Engineer: The target is the CRISPR-associated endoribonuclease Cas2 from Methanomicrobiales: MFVWVAYDISDNNLRTRIADHCKDLGLVRFQKSIFLGESDRATLQMLASLIRREMEEDASGEEDSVAIGTLCGSCQKSLITLGKPVDGSKYRRRPFVIIG

The starting nanobody, numbered sequentially, is: QVQLQESGGGLVQAGGSLRLSCAASGRTSSIKIFGWFRQAPGKEREFVAAIYSRSGRTNYADSVKGRFTISRDNAKNTVYLQMNSLKPEDTAVYYCAANASYSGGGAELYWGQGTQVTVSS

Co-folded model of the target and the binder:
Amino acid sequence: MFVWVAYDISDNNLRTRIADHCKDLGLVRFQKSIFLGESDRATLQMLASLIRREMEEDASGEEDSVAIGTLCGSCQKSLITLGKPVDGSKYRRRPFVIIG
Amino acid sequence: QVQLQESGGGLVQAGGSLRLSCAASGRTSSIKIFGWFRQAPGKEREFVAAIYSRSGRTNYADSVKGRFTISRDNAKNTVYLQMNSLKPEDTAVYYCAANASYSGGGAELYWGQGTQVTVSS
Repeated sequence: MFVWVAYDISDNNLRTRIADHCKDLGLVRFQKSIFLGESDRATLQMLASLIRREMEEDASGEEDSVAIGTLCGSCQKSLITLGKPVDGSKYRRRPFVIIG
Repeated sequence: QVQLQESGGGLVQAGGSLRLSCAASGRTSSIKIFGWFRQAPGKEREFVAAIYSRSGRTNYADSVKGRFTISRDNAKNTVYLQMNSLKPEDTAVYYCAANASYSGGGAELYWGQGTQVTVSS
């Protein structure tokens, strides 16, 4: 299962903190304002809680939005990408800890 | 590697309290976030609470806000979940989790074995 996050956030600092939460929970930047990674629903719930608090505390603008969802493993194969090539191996779950 | 060991689970009457502990060992300096999750029989694992190691910022699922408190003892690499005003719906196996970052820019959650909490009516 894949988790994705898409955001449209006007404040630079808030946008950076949202991106950092995505990275901290194992998602990789897919587009400028989109993160994607192999994950699970429990991690999706944690990420949503972290982002919600950021938006509440920093008084996000009326036009700001964040969407968080899933894709099934086979569903991601239907993605069509145009322009710059996308390396899909970056979004797979890593089954072991890297020491160093 | 990060190893997590939960303790403090048990049987308690509705309205009672329990405190869970999670001791972290191994490569603990790389941990940025600790979390508590729970899984009731026949249900998916769900988020309960999280705390950032450095800032101490906390987050809670709506179902536990005001009743549960996550905290951390920096000196002991131990995270706690204080559970008050317990309800039968809180009955579950509770899991501690921690993130670990890779030097290559990835991260992953590590899980403890779980501790059973049973709330009787």

Analyst: However plausible, the structures and binding effects here are computed, not measured.

Engineer: Is Y102E a predicted upgrade or downgrade?

Analyst: A downgrade. In CDR3, Y102 rests against the target's R94. Glutamate finds no lasting partner despite its complementary charge, and the binder shifts. The ring probably offers more useful packing.

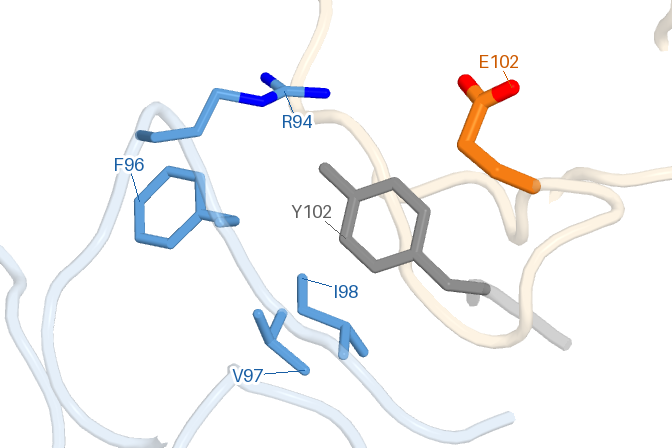
Y102E near target R94 and F96, with the old side chain gray, the new orange and target residues blue. Each close-up shows one of several predicted models, with close polar atoms joined by dashes; only those that persist from model to model count as bonds in the text.

Engineer: Where does the Y52T, N99L, Y102S, A107L mutant land relative to the parent sequence?

Analyst: On par, as modelled, so the parent sequence stays. The binder repositions. T52 trades hydrogen bonds to target H21 and D24 for packing on R53. The leucines reach target M46, D24 and L25, but position 102 loses its contact and binder K32 its salt bridge. Gains and losses may cancel.

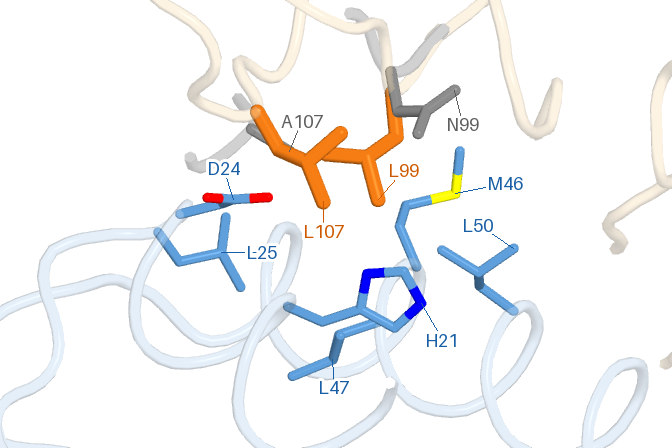
A107L and N99L near target D24, L25 and M46, with the old binder laid onto the new pose.

Engineer: Does Y52V alone make a weaker or stronger partner?

Analyst: Stronger, the prediction says, and it carries forward. This CDR2 tyrosine hydrogen-bonds to target H21 and D24; valine keeps only the packing on L50. The binder resettles, its I33 meeting target L25 and its F37 meeting Q45. A compact hydrophobic side chain may let it sit better against these helices.

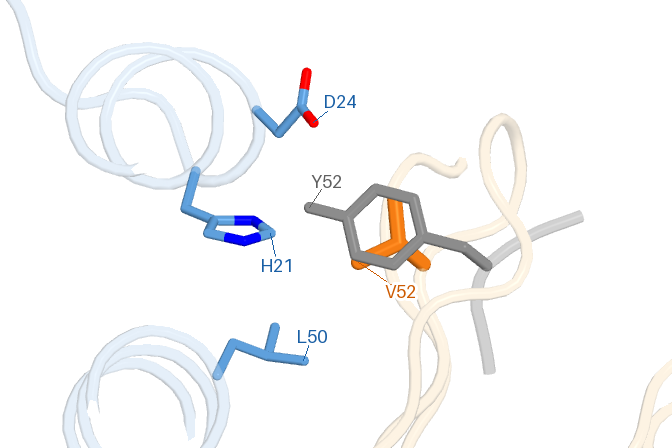
Y52V with target H21, D24 and L50.

Engineer: What is the computed consequence of K32D, R57K, Y102E and G106D together?

Analyst: Decline, and a steep one, with no reliable placement on the target. K32D puts an acid where lysine lay against target D24, R57K alters the partner of target E54 and E57, and two more acids enter CDR3. Repulsion is plausible, but no single edit can be blamed.

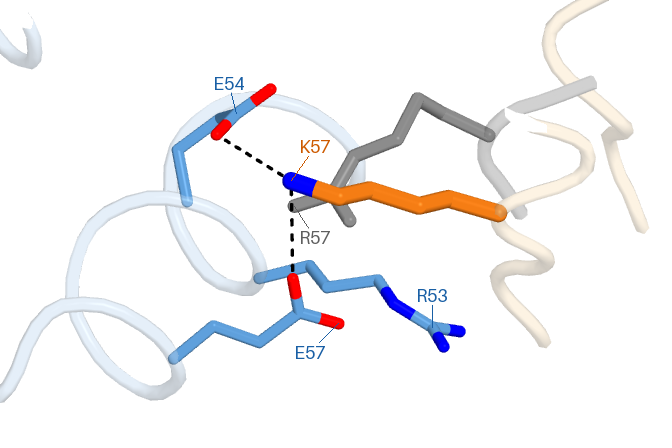
R57K with target R53, E54 and E57.

Engineer: Does G106E by itself lose affinity?

Analyst: Yes, a great deal is predicted to go, and the binding mode becomes uncertain. In the parent sequence, this CDR3 glycine makes a backbone hydrogen bond with target G26. Such a close approach may leave little room for a side chain.

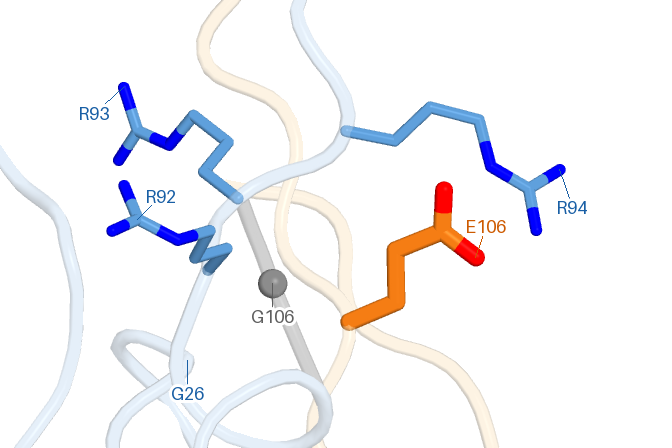
G106E with target G26 and R92 to R94.

Engineer: Is the I33T, G104S, G105S, L109N mutant an upgrade or a downgrade?

Analyst: A large predicted downgrade, without a dependable pose. Polar residues replace I33, which lies against target L25 and L50, and L109, which lies against target D40. The two glycines only graze the target, though serines could restrict their loop. These effects cannot be separated.

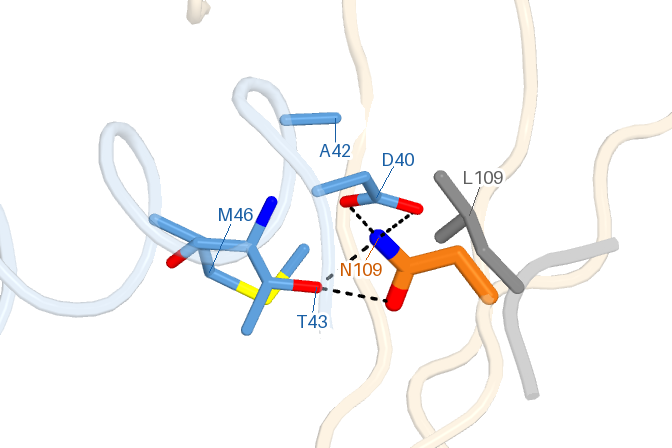
L109N with target D40, A42, T43 and M46.

Engineer: Where does the combination of K32H, G35W, T58E and N59W land?

Analyst: Far below the parent sequence in the prediction, with no convincing complex. Before the edits, binder T58 and N59 hydrogen-bond to target R53 and S49 respectively, K32 touches target D24, and G35 brushes M46. Two tryptophans might crowd this surface, though neither is isolated.

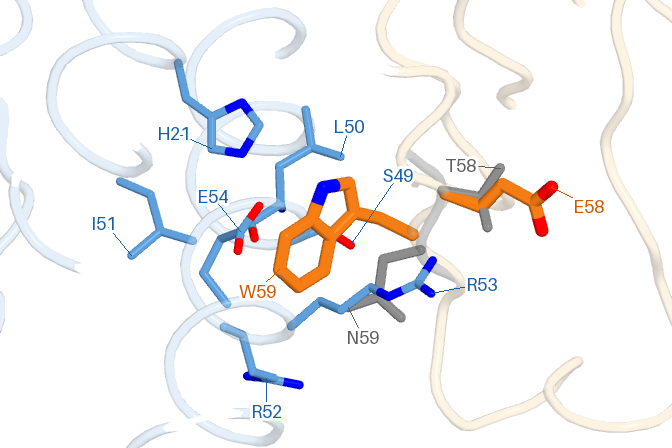
N59W and T58E near target S49, R52 and R53, with the mutant laid onto the parent sequence's pose.

Engineer: Is the R57G mutant a weaker or stronger partner?

Analyst: Weaker, by prediction. This CDR2 arginine forms salt bridges with target E54 and E57, while glycine merely skims R53. Contacts from binder A50, S101 and G106 also disappear. The bridges seem worth the cost of placing a positive charge near the target's R53.

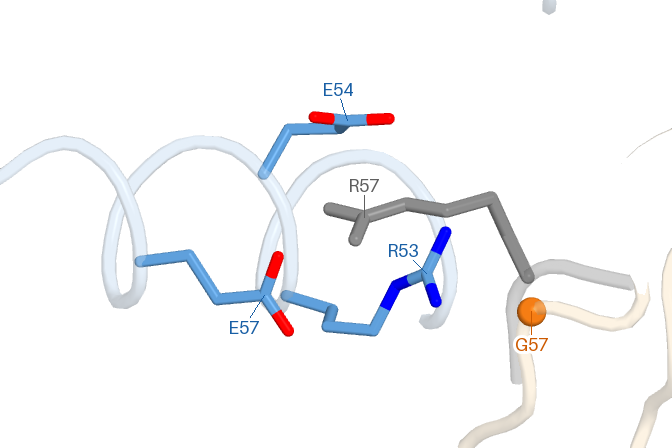
R57G with target R53, E54 and E57.

Engineer: What is the verdict on N59K?

Analyst: Decline, a severe one in the model, which cannot place the binder with confidence. N59 hydrogen-bonds to both the backbone and side chain of target S49 and nestles against R53. Lysine probably cannot reproduce that short-range fit, and it brings positive charge toward target R52 and R53.

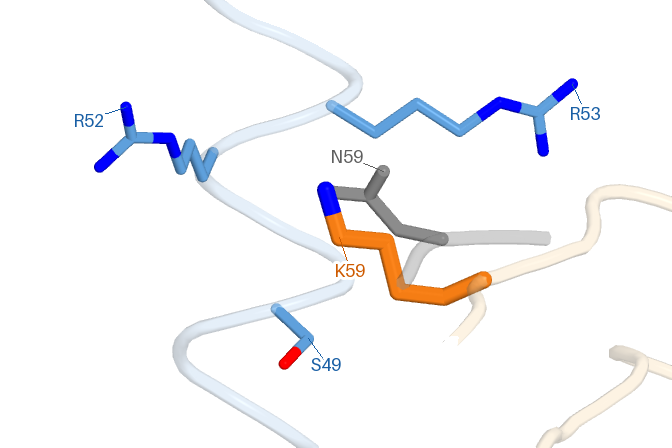
N59K with target S49, R52 and R53.

Engineer: Does G106S lose affinity?

Analyst: Yes, the predicted loss is large. Serine touches target R94 in place of the backbone bond to G26, and binder A50, S101 and L109 lose contacts. Since small serine and charged glutamate both fare badly, the loop likely needs glycine's size or backbone freedom.

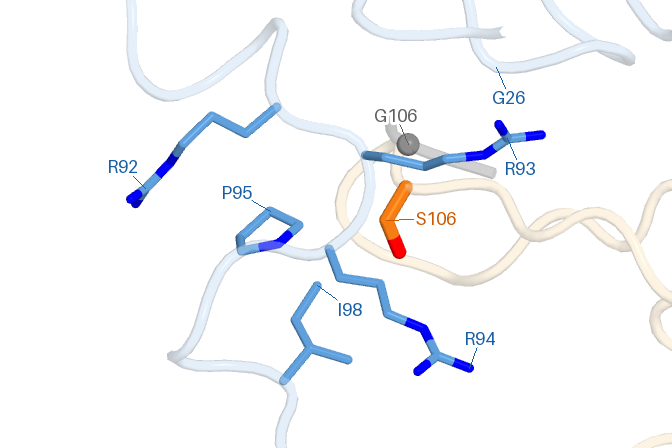
G106S with target G26 and R92 to P95.

Engineer: Upgrade or downgrade for K32R, I33A, S101I and A107Q?

Analyst: A predicted upgrade, and all four enter the parent sequence. In CDR1, R32 adds a salt bridge to target D24, while A33 keeps L25 but releases L50. In CDR3, I101 exchanges a hydrogen bond to target D24 for packing on D24 and G26. Q107 lies against target G26 and hydrogen-bonds to T43, where alanine hardly made contact. Fuller coverage of this edge may explain the gain, even with binder G106's backbone bond gone, but no edit earns individual credit.

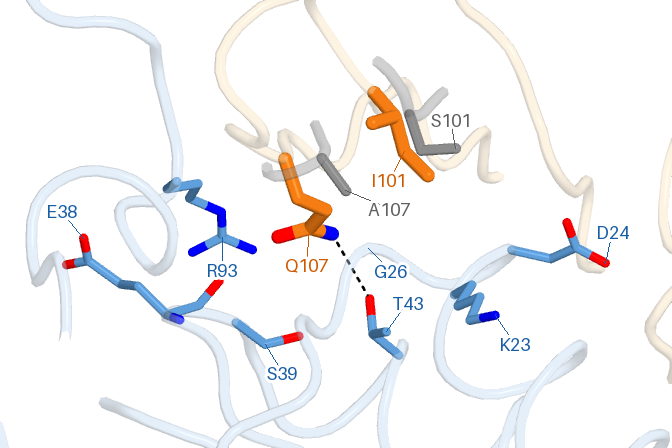
A107Q and S101I with target D24, G26, S39 and T43.

Engineer: Where does T58S land against that parent sequence?

Analyst: Above it, as computed, so it is kept. CDR2's S58 preserves the backbone hydrogen bond to target R53 and drops threonine's additional one. The contacts do not explain the gain.

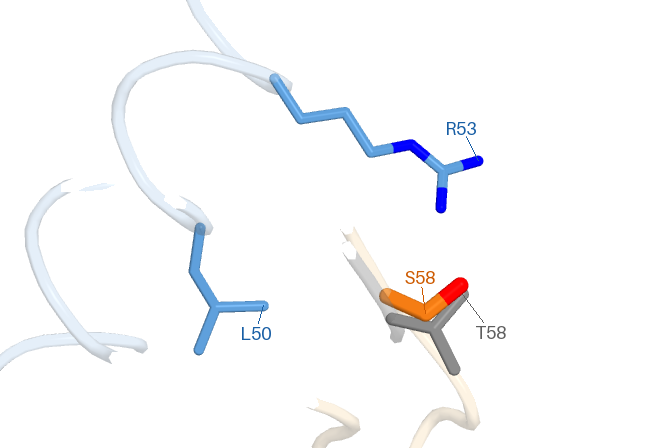
T58S with target L50 and R53.

Engineer: Is the R32Y, A33Y, N59Y, Q107N mutant weaker or stronger?

Analyst: Much weaker, the model suggests, with no trustworthy pose. Three bulky rings replace residues facing target D24, L25 and S49. Q107, which now hydrogen-bonds to target S39, D40 and R93, is shortened. Crowding or lost reach could each contribute.

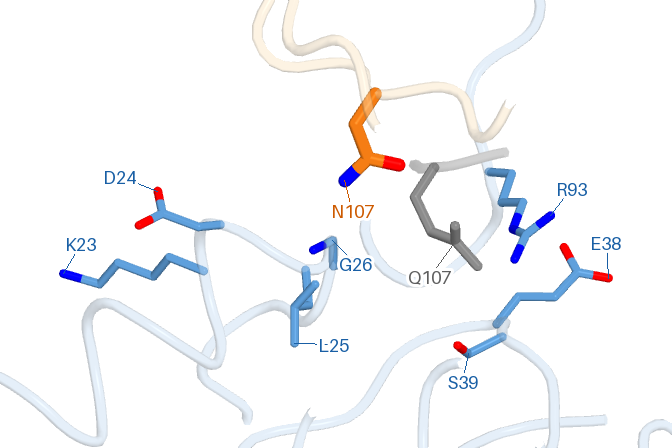
Q107N with target G26, S39 and R93.

Engineer: What effect is expected from F34Y?

Analyst: None. Either ring at this CDR1 position only brushes target M46. Binder Y60 gains a backbone hydrogen bond to target R52 without evident benefit, so F34 stays.

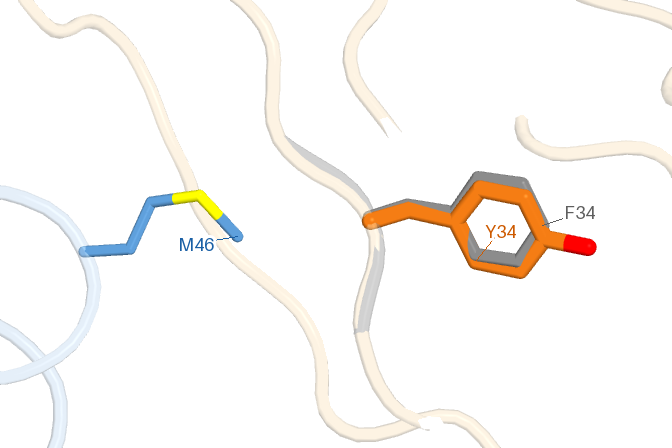
F34Y with target M46.

Engineer: Does E108S lose affinity?

Analyst: No, predicted affinity is about the same, and E108 stays. This CDR3 glutamate scarcely reaches target R93, so serine has little to give up. The binder's neighboring Q107 rearranges its hydrogen bonds, losing target S39 and adding bonds to T43 and R93.

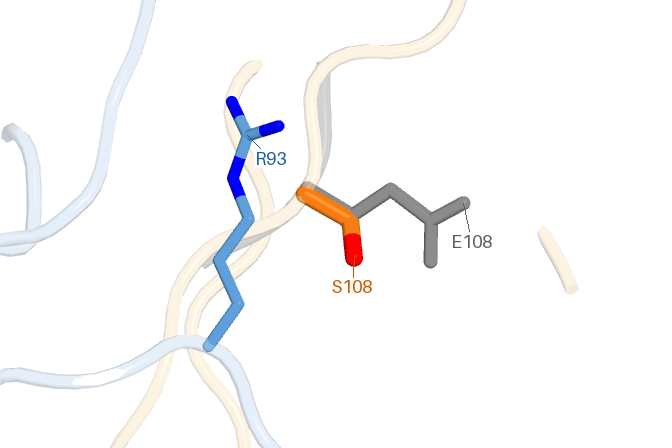
E108S with target R93.

Engineer: Is L109F an upgrade or a downgrade?

Analyst: A predicted downgrade. Leucine rests on target D40, whereas the ring lies across A42, T43 and M46. Binder N99 loses its hydrogen bond to target T43, and Q107 its bond to S39. The added bulk seems to disturb CDR3's polar contacts.

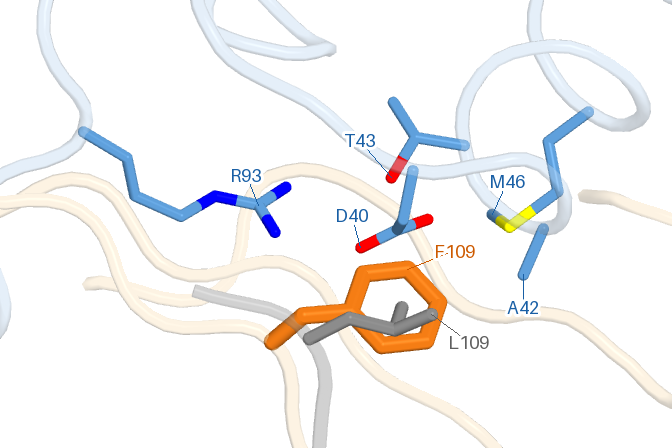
L109F with target D40, A42, T43 and M46.

Engineer: Which design comes out best overall?

Analyst: The one carrying K32R, I33A, Y52V, T58S, S101I and A107Q, predicted to bind far better than the start: QVQLQESGGGLVQAGGSLRLSCAASGRTSSIRAFGWFRQAPGKEREFVAAIVSRSGRSNYADSVKGRFTISRDNAKNTVYLQMNSLKPEDTAVYYCAANAIYSGGGQELYWGQGTQVTVSS

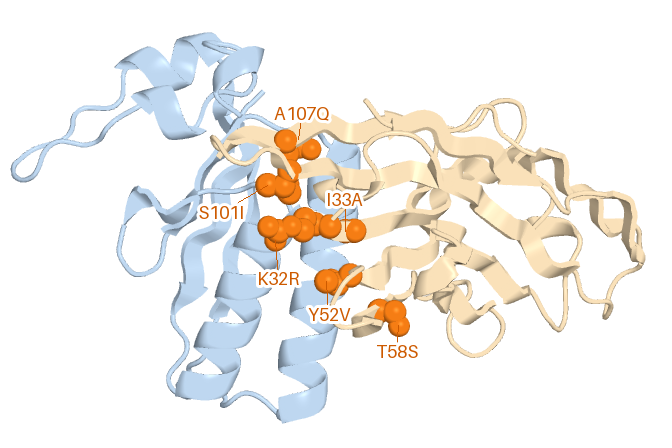
The final complex, with the target pale blue, the binder pale orange and the changed side chains as orange spheres.

Engineer: What does this target want from a binder?

Analyst: The predictions favor hydrophobic cover for the target's helical patch around A42, M46 and L50, supplied by framework F37, F47 and W111 and by compact A50 and V52. Beside it, they favor binder R57 pairing with target E54 and E57, and N59's short amide bonding to target S49. The backbone of binder S58 holds target R53, and binder D62 pairs with target R52.

At the other edge, binder R32, A33 and I101 cover target D24 to G26, while Q107's long amide reaches target S39, D40 and R93, though these four are supported only as a group. The predictions favor glycine at binder 106 and leucine over phenylalanine at 109. They argue against removing the arginine at 57, putting lysine at 59, or adding several acids or bulky rings at once.